Researcher: What surface does the binder cover on our target, a DUF3263 domain-containing protein from Actinomycetes?

The target sequence is MIPADAWSAMEEEERPALTEREQQIIAFETKWWKHAGAKEQAIRDTFDLSSTRYYQLLNGLLDNPAALEHDPVLIGRLRRLRSARARTRRR

The starting design, a 64-residue minibinder, is MIDLSKYTIDQLDHMIIALDGMMNALNREMNELSEDDERYIELKREMVYAYAMQERISDYVDAQ

Folding the sequences together gives this model.
């Protein structure tokens, strides 16, 4: 059985630094796109990713504490926007 | 001070989305200005307010 203080220490050690690509994704999300197709093309050009894979990575990145430490304003805003949009779609 | 209890969750969610759009527009204008410009300083204050209001509304909705 793992003691509670060991469990807490293990959780803190499981927050690795952001990869270069993760930092680039954060920077990319500060840009504004006129339409969805332009963003999809830029995602493929910049990251060599499909839109589906890109948004899977972004969604996971939004929940990563290291991302919040890196850019708390952007990550906080994107988390709130995600939640609001999810609720409005269910209606 | 705005009374959030007067609005439906749907209205509050749309306010969150609108505040995000406002922050995007403020950021785009700020990127064209020097950090020493009085306009930049004004826009930064608006960004702080919009961020705080979005966070306050989101926290309220999460508590419901």
């Amino acid at each position: 059985m793992i003691p509670a203080d060991a469990w807490s220490a293990m959780e803190e050690e499981e927050r690795p630094a952001l990869t270069e690509r993760e930092q680039q994704i954060i920077a990319f999300e500060t840009k504004w796109w006129k339409h969805a197709g332009a963003k999809e093309q830029a995602i493929r050009d910049t990251f060599d990713l499909s839109s589906t894979r890109y948004y899977q990575l972004l969604n996971g990145l939004l929940d990563n504490p290291a991302a919040l430490e890196h850019d708390p304003v952007l990550i906080g805003r994107l988390r709130r926007l995600r939640s609001a949009r999810a609720r409005t779609r269910r209606r | 001070m705005i009374d959030l209890s007067k609005y439906t969750i749907d209205q509050l969610d749309h306010m969150i989305i609108a505040l995000d759009g406002m922050m995007n527009a403020l950021n785009r204008e700020m990127n064209e200005l020097s950090e020493d410009d009085e306009r930049y300083i004004e826009l930064k204050r608006e960004m702080v307010y919009a961020y705080a209001m979005q966070e306050r509304i989101s926290d309220y909705v999460d508590a419901q």

Modeller: Its two helices cover an arginine-rich helical stretch of the target, from V73 to T88, and reach W32 in a loop. All structures and binding effects here are computed, not measured.

Researcher: The first trial changes the binder from D to W at position 20 and S to D at position 58. D20 salt-bridges to target R77 and touches L81, while S58 rests against R80. Is predicted binding tighter, looser or the same?

Modeller: Much looser, with no reliable placement of the binder. Trading a salt bridge for a bulky ring may be costly, but either mutation could be responsible.

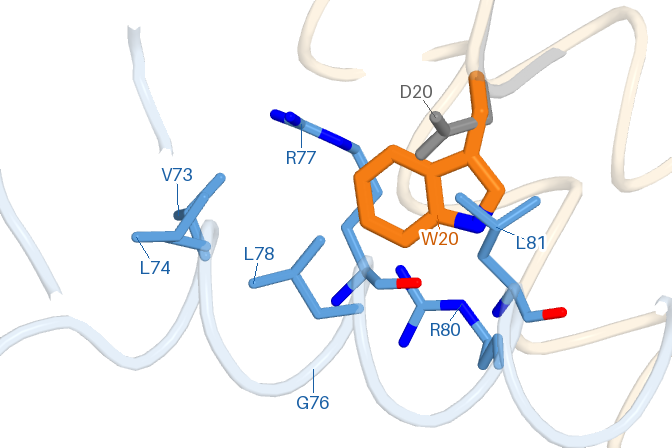
D to W at position 20 near target R77 and L81, overlaid on the earlier pose, with old side chains gray, new ones orange and target residues blue. Dashes in these pictures mark polar contacts in a single prediction; the discussion ignores those that don't recur across predictions.

Researcher: Next is N to R at position 24, where the binder's asparagine hydrogen-bonds to target R77. What's the predicted outcome?

Modeller: A reduction, and the binding geometry becomes uncertain. Another positive charge beside R77 may be unwelcome in this design.

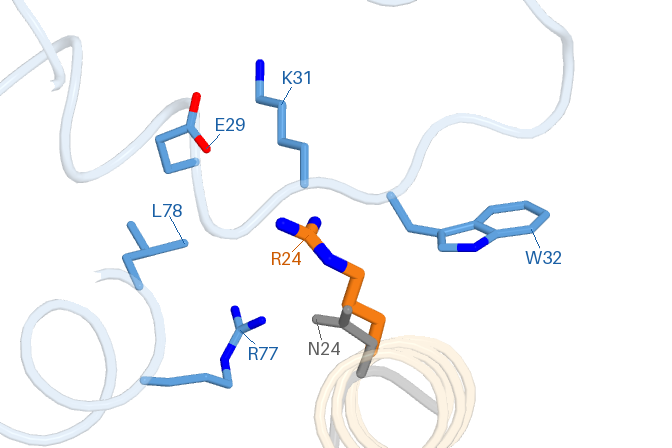
N to R at position 24, near target W32 and R77.

Researcher: Take I to A at position 16 with E to L at position 55. I16 lies against target A84, and E55 grazes R80. How does this rank against the working design?

Modeller: Far below it in predicted binding, with no dependable pose. Alanine offers less nonpolar surface and leucine removes a charge that complements R80, so both are plausible causes.

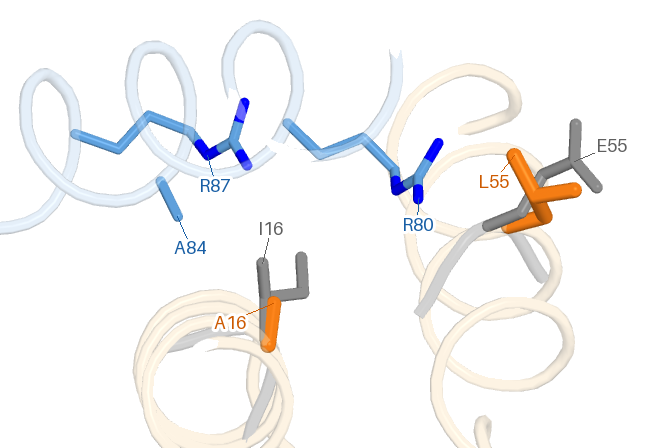
I to A at position 16 and E to L at position 55, overlaid on the earlier pose near target R80 and A84.

Researcher: What about N to S at position 27 with E to F at position 55? The old residues only brush target T30 and R80, respectively. Is the target predicted to be held more firmly?

Modeller: No, far less firmly, and the model cannot settle on a complex. Such light contacts explain little, though an acid near R80 is again lost.

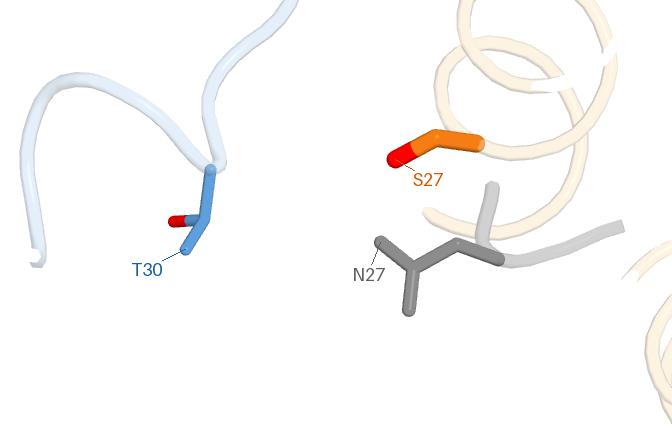
N to S at position 27, beside target T30.

Researcher: Now I to L at position 17 and R to K at position 28. I17 packs against target L81, A84 and R85, and the binder's R28 against W32. Is predicted binding increased, decreased or unchanged?

Modeller: Sharply decreased, leaving no trustworthy pose. Both mutations are conservative, so side-chain shape may matter at one or both sites.

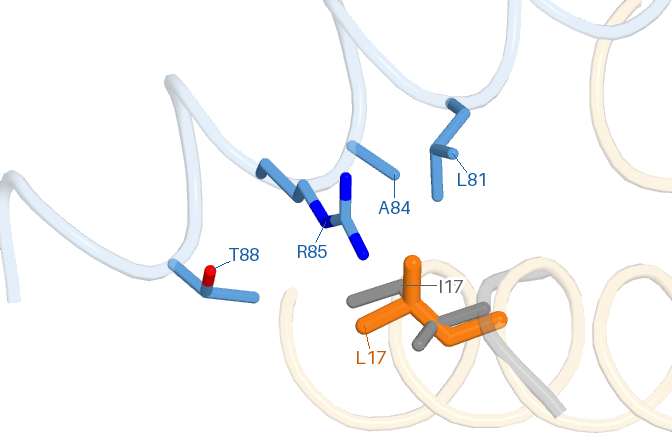
I to L at position 17, overlaid on the earlier pose near target L81, A84 and R85.

Researcher: Consider D to P at position 10 and D to W at position 13. D10 skims target T88 and R91, while D13 contacts A84 and salt-bridges to R87. What's the predicted verdict?

Modeller: Much looser, with the placement unresolved. Two acids disappear from a positive surface, and proline may also disturb the binder's first helix.

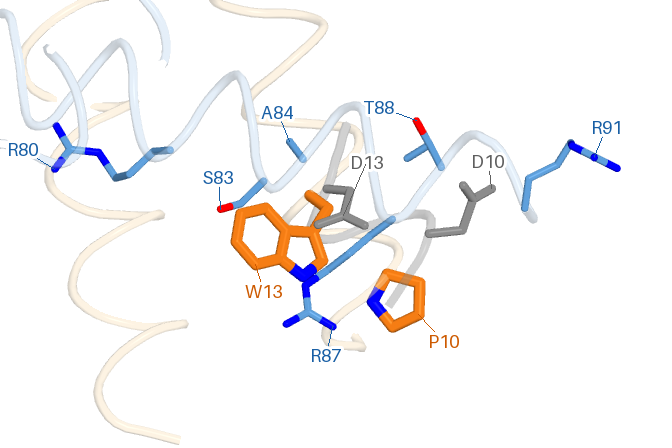
D to P at position 10 and D to W at position 13, near target A84, R87 and R91.

Researcher: Suppose D to W at position 13 comes with Q to E at position 54 instead. D13 pairs with target R87, and Q54 hydrogen-bonds to R80. What outcome is expected?

Modeller: A large reduction, again without a credible pose. Losing the R87 bridge is a suspect shared with the previous trial, but neither isolates it.

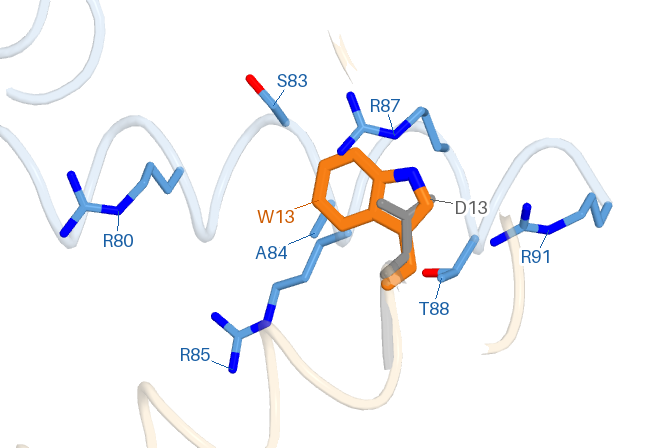
D to W at position 13, overlaid on the earlier pose near target A84 and R87.

Researcher: Then comes D to E at position 10 with D to N at position 20. D10 sits at the fringe by target T88 and R91, and D20 bridges to R77. Where does the prediction rank it?

Modeller: Far below the working design, with no clear docking arrangement. Asparagine keeps aspartate's size without its charge, which suggests the R77 bridge matters, although position 10 changes too.

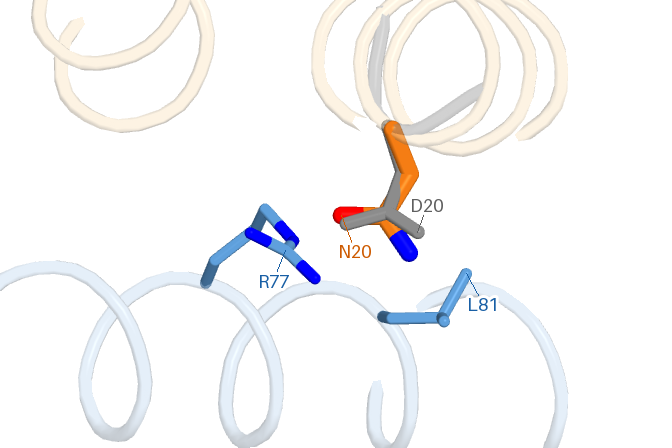
D to N at position 20, overlaid on the earlier pose near target R77 and L81.

Researcher: This trial combines N to R at position 24 with Y to D at position 51. N24 hydrogen-bonds to target R77, and Y51 leans on V73 and R80. Is a firmer hold predicted?

Modeller: Yes, far firmer, and this becomes the working design. D51 still touches V73 and forms a salt bridge with R80. The binder's R24 packs against R77 despite their like charges, while I17 loses its packing on L81 and R85. Since the position 24 mutation alone fared worse, the new bridge probably drives the gain.

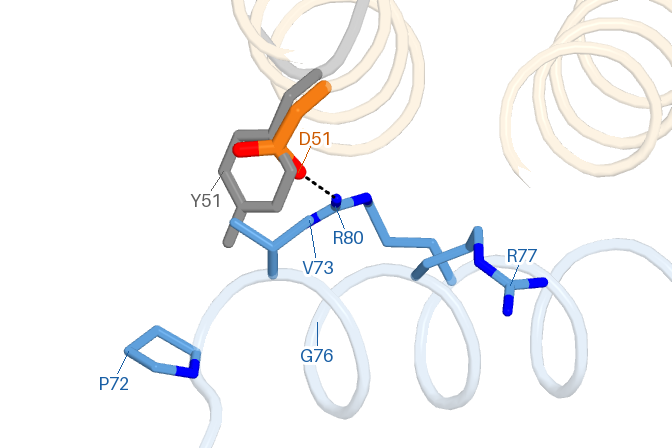
Y to D at position 51, near target V73 and R80.

Researcher: From there, take R to M at position 24 and E to S at position 55. R24 lies along target R77, and E55 now rests on R80. How would you classify the predicted effect?

Modeller: Binding is greatly decreased. M24 contacts W32 and R77, S55 still meets R80, and I17 regains L81 and R85, so the contacts don't explain it. Losing the negative charge at position 55 might contribute.

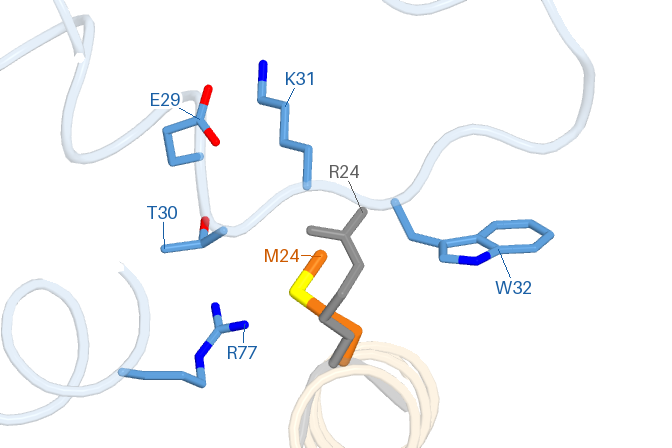
R to M at position 24, near target W32 and R77.

Researcher: How about R to S at position 24 with R to Y at position 28? These binder arginines lie against target R77 and W32, respectively. Tighter, looser or the same?

Modeller: Looser, by prediction. Y28 packs against K31 and W32, and D10 gains a salt bridge to R91, but S24 hardly reaches the target. Lost packing there may outweigh the gains, though the two mutations can't be separated.

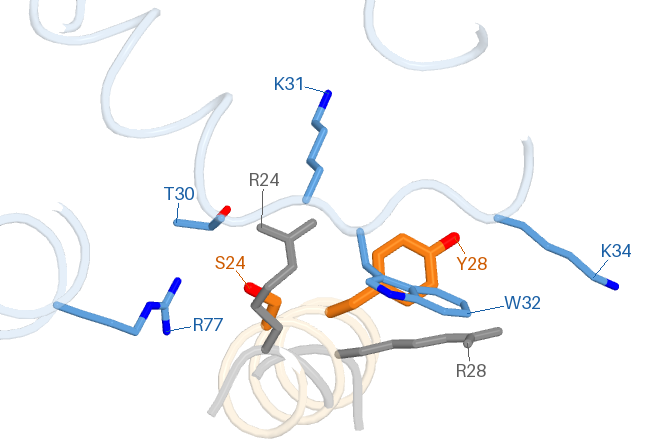
R to S at position 24 and R to Y at position 28, near target K31, W32 and R77.

Researcher: Next is I to F at position 17. In the working design, I17 only grazes target L81, A84, R85 and T88. What's the computed outcome?

Modeller: An improvement, which is carried forward. F17 packs against all of those residues, probably because its larger ring spans a gap that isoleucine leaves. Elsewhere, D10 bridges to R91 and M47 meets V73, while I16 loses contact with R80.

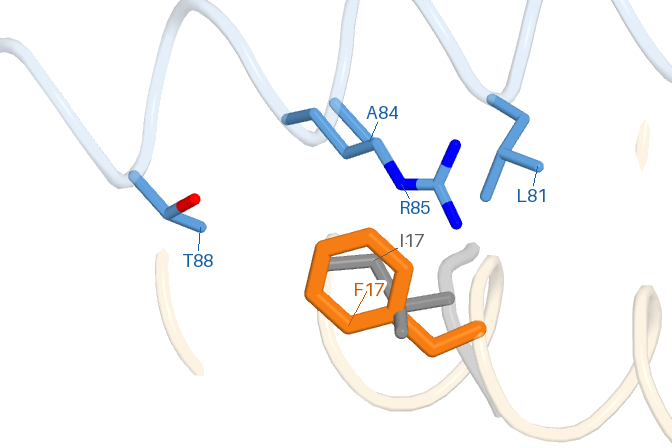
I to F at position 17, among target L81, A84, R85 and T88.

Researcher: And D to Q at position 10, where the aspartate now salt-bridges to target R91? How does that rank?

Modeller: About level in predicted binding, so the working design keeps D10. Q10 makes no lasting contact with the target, which suggests this peripheral bridge contributes little.

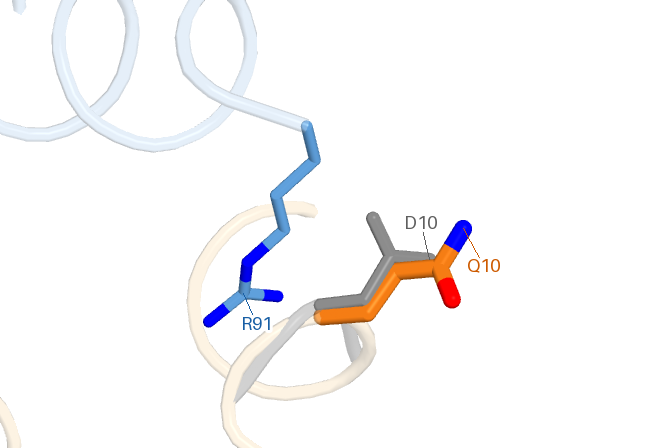
D to Q at position 10, near target R91.

Researcher: Take M to E at position 23 with R to W at position 24. Both old residues pack against target R77. Is the target expected to be bound more firmly?

Modeller: No, much less firmly, and no convincing pose emerges. An added acid near an arginine is apparently no guarantee. Methionine's packing may be missed, or tryptophan may crowd the site.

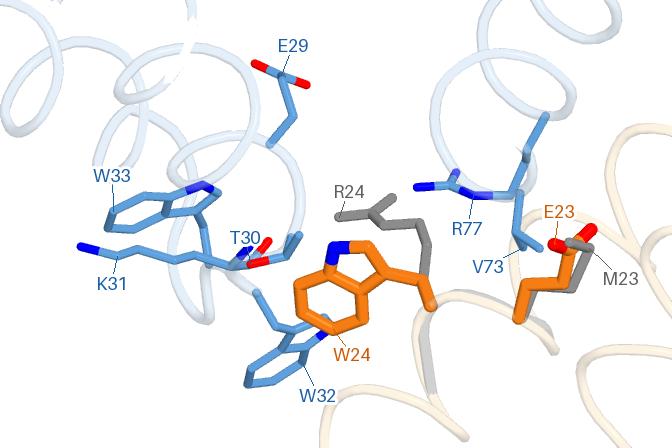
M to E at position 23 and R to W at position 24, overlaid on the earlier pose near target W32 and R77.

Researcher: Now N to T at position 27 with D to E at position 62. N27 hydrogen-bonds to the backbone of target T30, and D62 salt-bridges to R87. Increased, decreased or unchanged?

Modeller: Predicted binding is increased, and both mutations join the working design. T27 packs against T30, the binder's N31 takes up a hydrogen bond to that residue's backbone, and E62 keeps the R87 bridge. Better packing or glutamate's longer reach could help, but neither is tested alone.

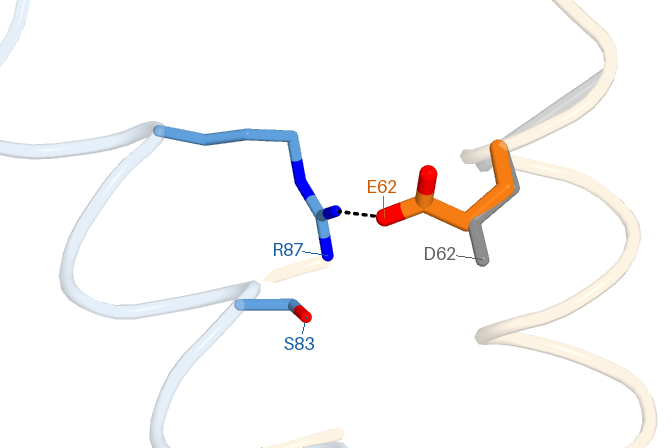
D to E at position 62, near target S83 and R87.

Researcher: What's the verdict on D to E at position 13 with F to D at position 17? D13 touches target A84 and pairs with R87, while F17 covers L81, A84, R85 and T88.

Modeller: Much looser in the prediction. E13 keeps the bridge, but D17 finds no stable contact. I16 also loses its packing on A84, D20 its packing on R77, and N31 its bond to T30. A small charged group probably cannot replace the ring on this partly nonpolar patch.

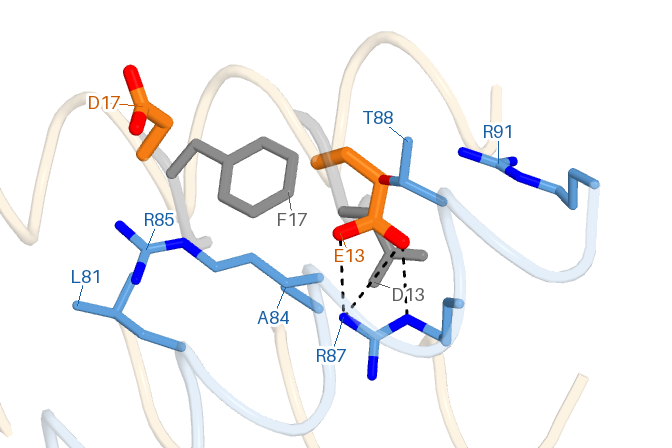
D to E at position 13 and F to D at position 17, near target L81, A84 and R87.

Researcher: Then D to Y at position 51 restores the starting residue. D51 touches target V73 and bridges to R80. What outcome is predicted?

Modeller: A large reduction, with no reliable pose. As a lone mutation, this is direct support for aspartate here, most likely through its pairing with R80.

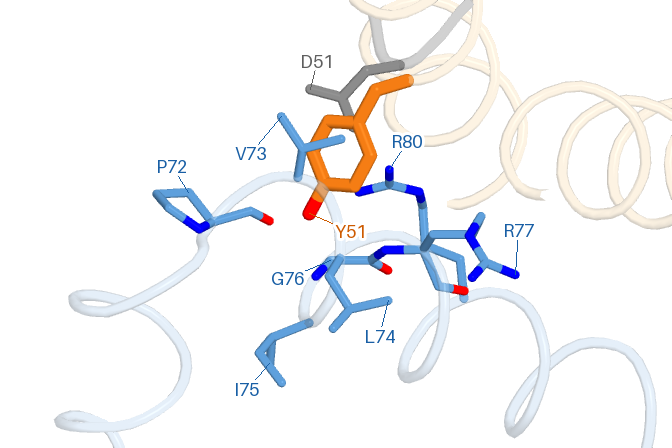
D to Y at position 51, overlaid on the earlier pose near target V73 and R80.

Researcher: How does E to W at position 62 rank? E62 salt-bridges to target R87.

Modeller: Below the working design in predicted binding. W62 loses the bridge and merely brushes S83, so charge seems more useful here than bulk.

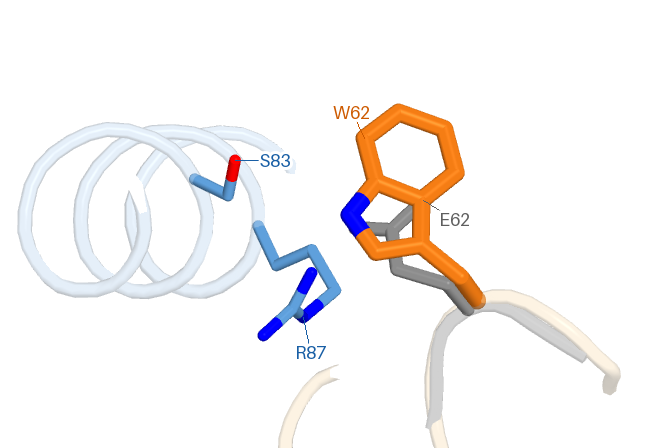
E to W at position 62, near target S83 and R87.

Researcher: Consider N to Q at position 31 with D to E at position 51. N31 bonds to the backbone of target T30, and D51 meets V73 and R80. Is a firmer hold predicted?

Modeller: No, a far weaker one, with the complex left uncertain. Each mutation keeps its functional group but adds a carbon, so reach may be critical at either site.

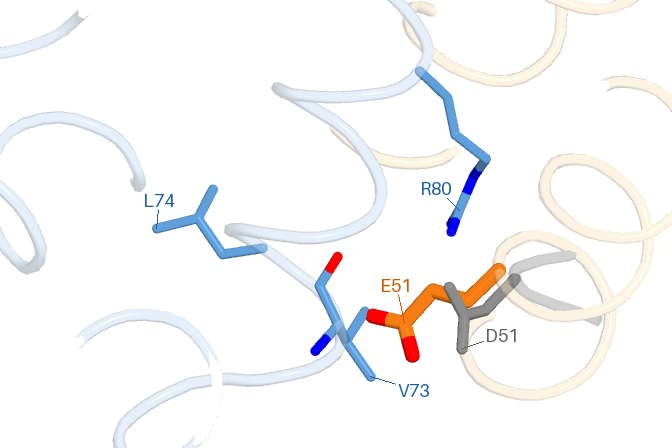
D to E at position 51, overlaid on the earlier pose near target V73 and R80.

Researcher: Which design comes out best overall?

Modeller: The one carrying F17, R24, T27, D51 and E62. It is predicted to bind far better than the start, with a confidently modelled interface.

Its sequence is MIDLSKYTIDQLDHMIFALDGMMRALTREMNELSEDDERYIELKREMVYADAMQERISDYVEAQ

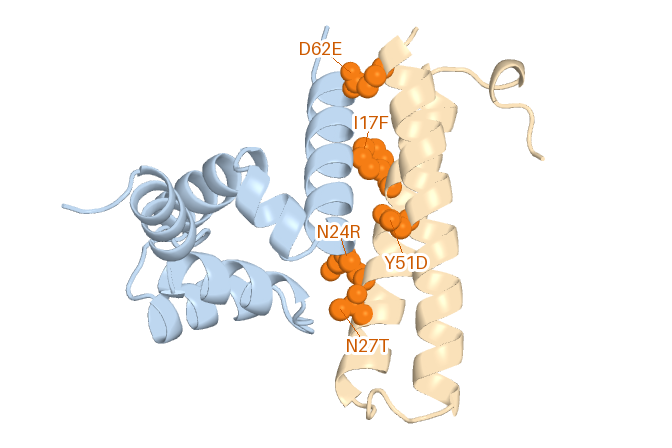
The whole final complex, with the target pale blue, the binder pale orange and side chains that differ from the start as orange spheres.

Researcher: So what does this target want from a binder?

Modeller: The predictions favor well-placed acids facing its arginines, with nonpolar packing alongside. The clearest cases are aspartate at binder position 51 for target R80, phenylalanine at 17 for the patch from L81 to T88, and an acid at 62 for R87. They also favor keeping D13 for R87, D20 for R77 and E55 beside R80, though that evidence comes from paired mutations.

Around these, the best design packs I16 against A84, M23 and R24 against R77, T27 against T30 and R28 against W32, with hydrogen bonds from N31 and Q54. Position 10 tolerates losing its charge. The predictions argue against swapping the central acids for aromatic rings, putting a charge at position 17, or assuming that a conservative mutation is harmless.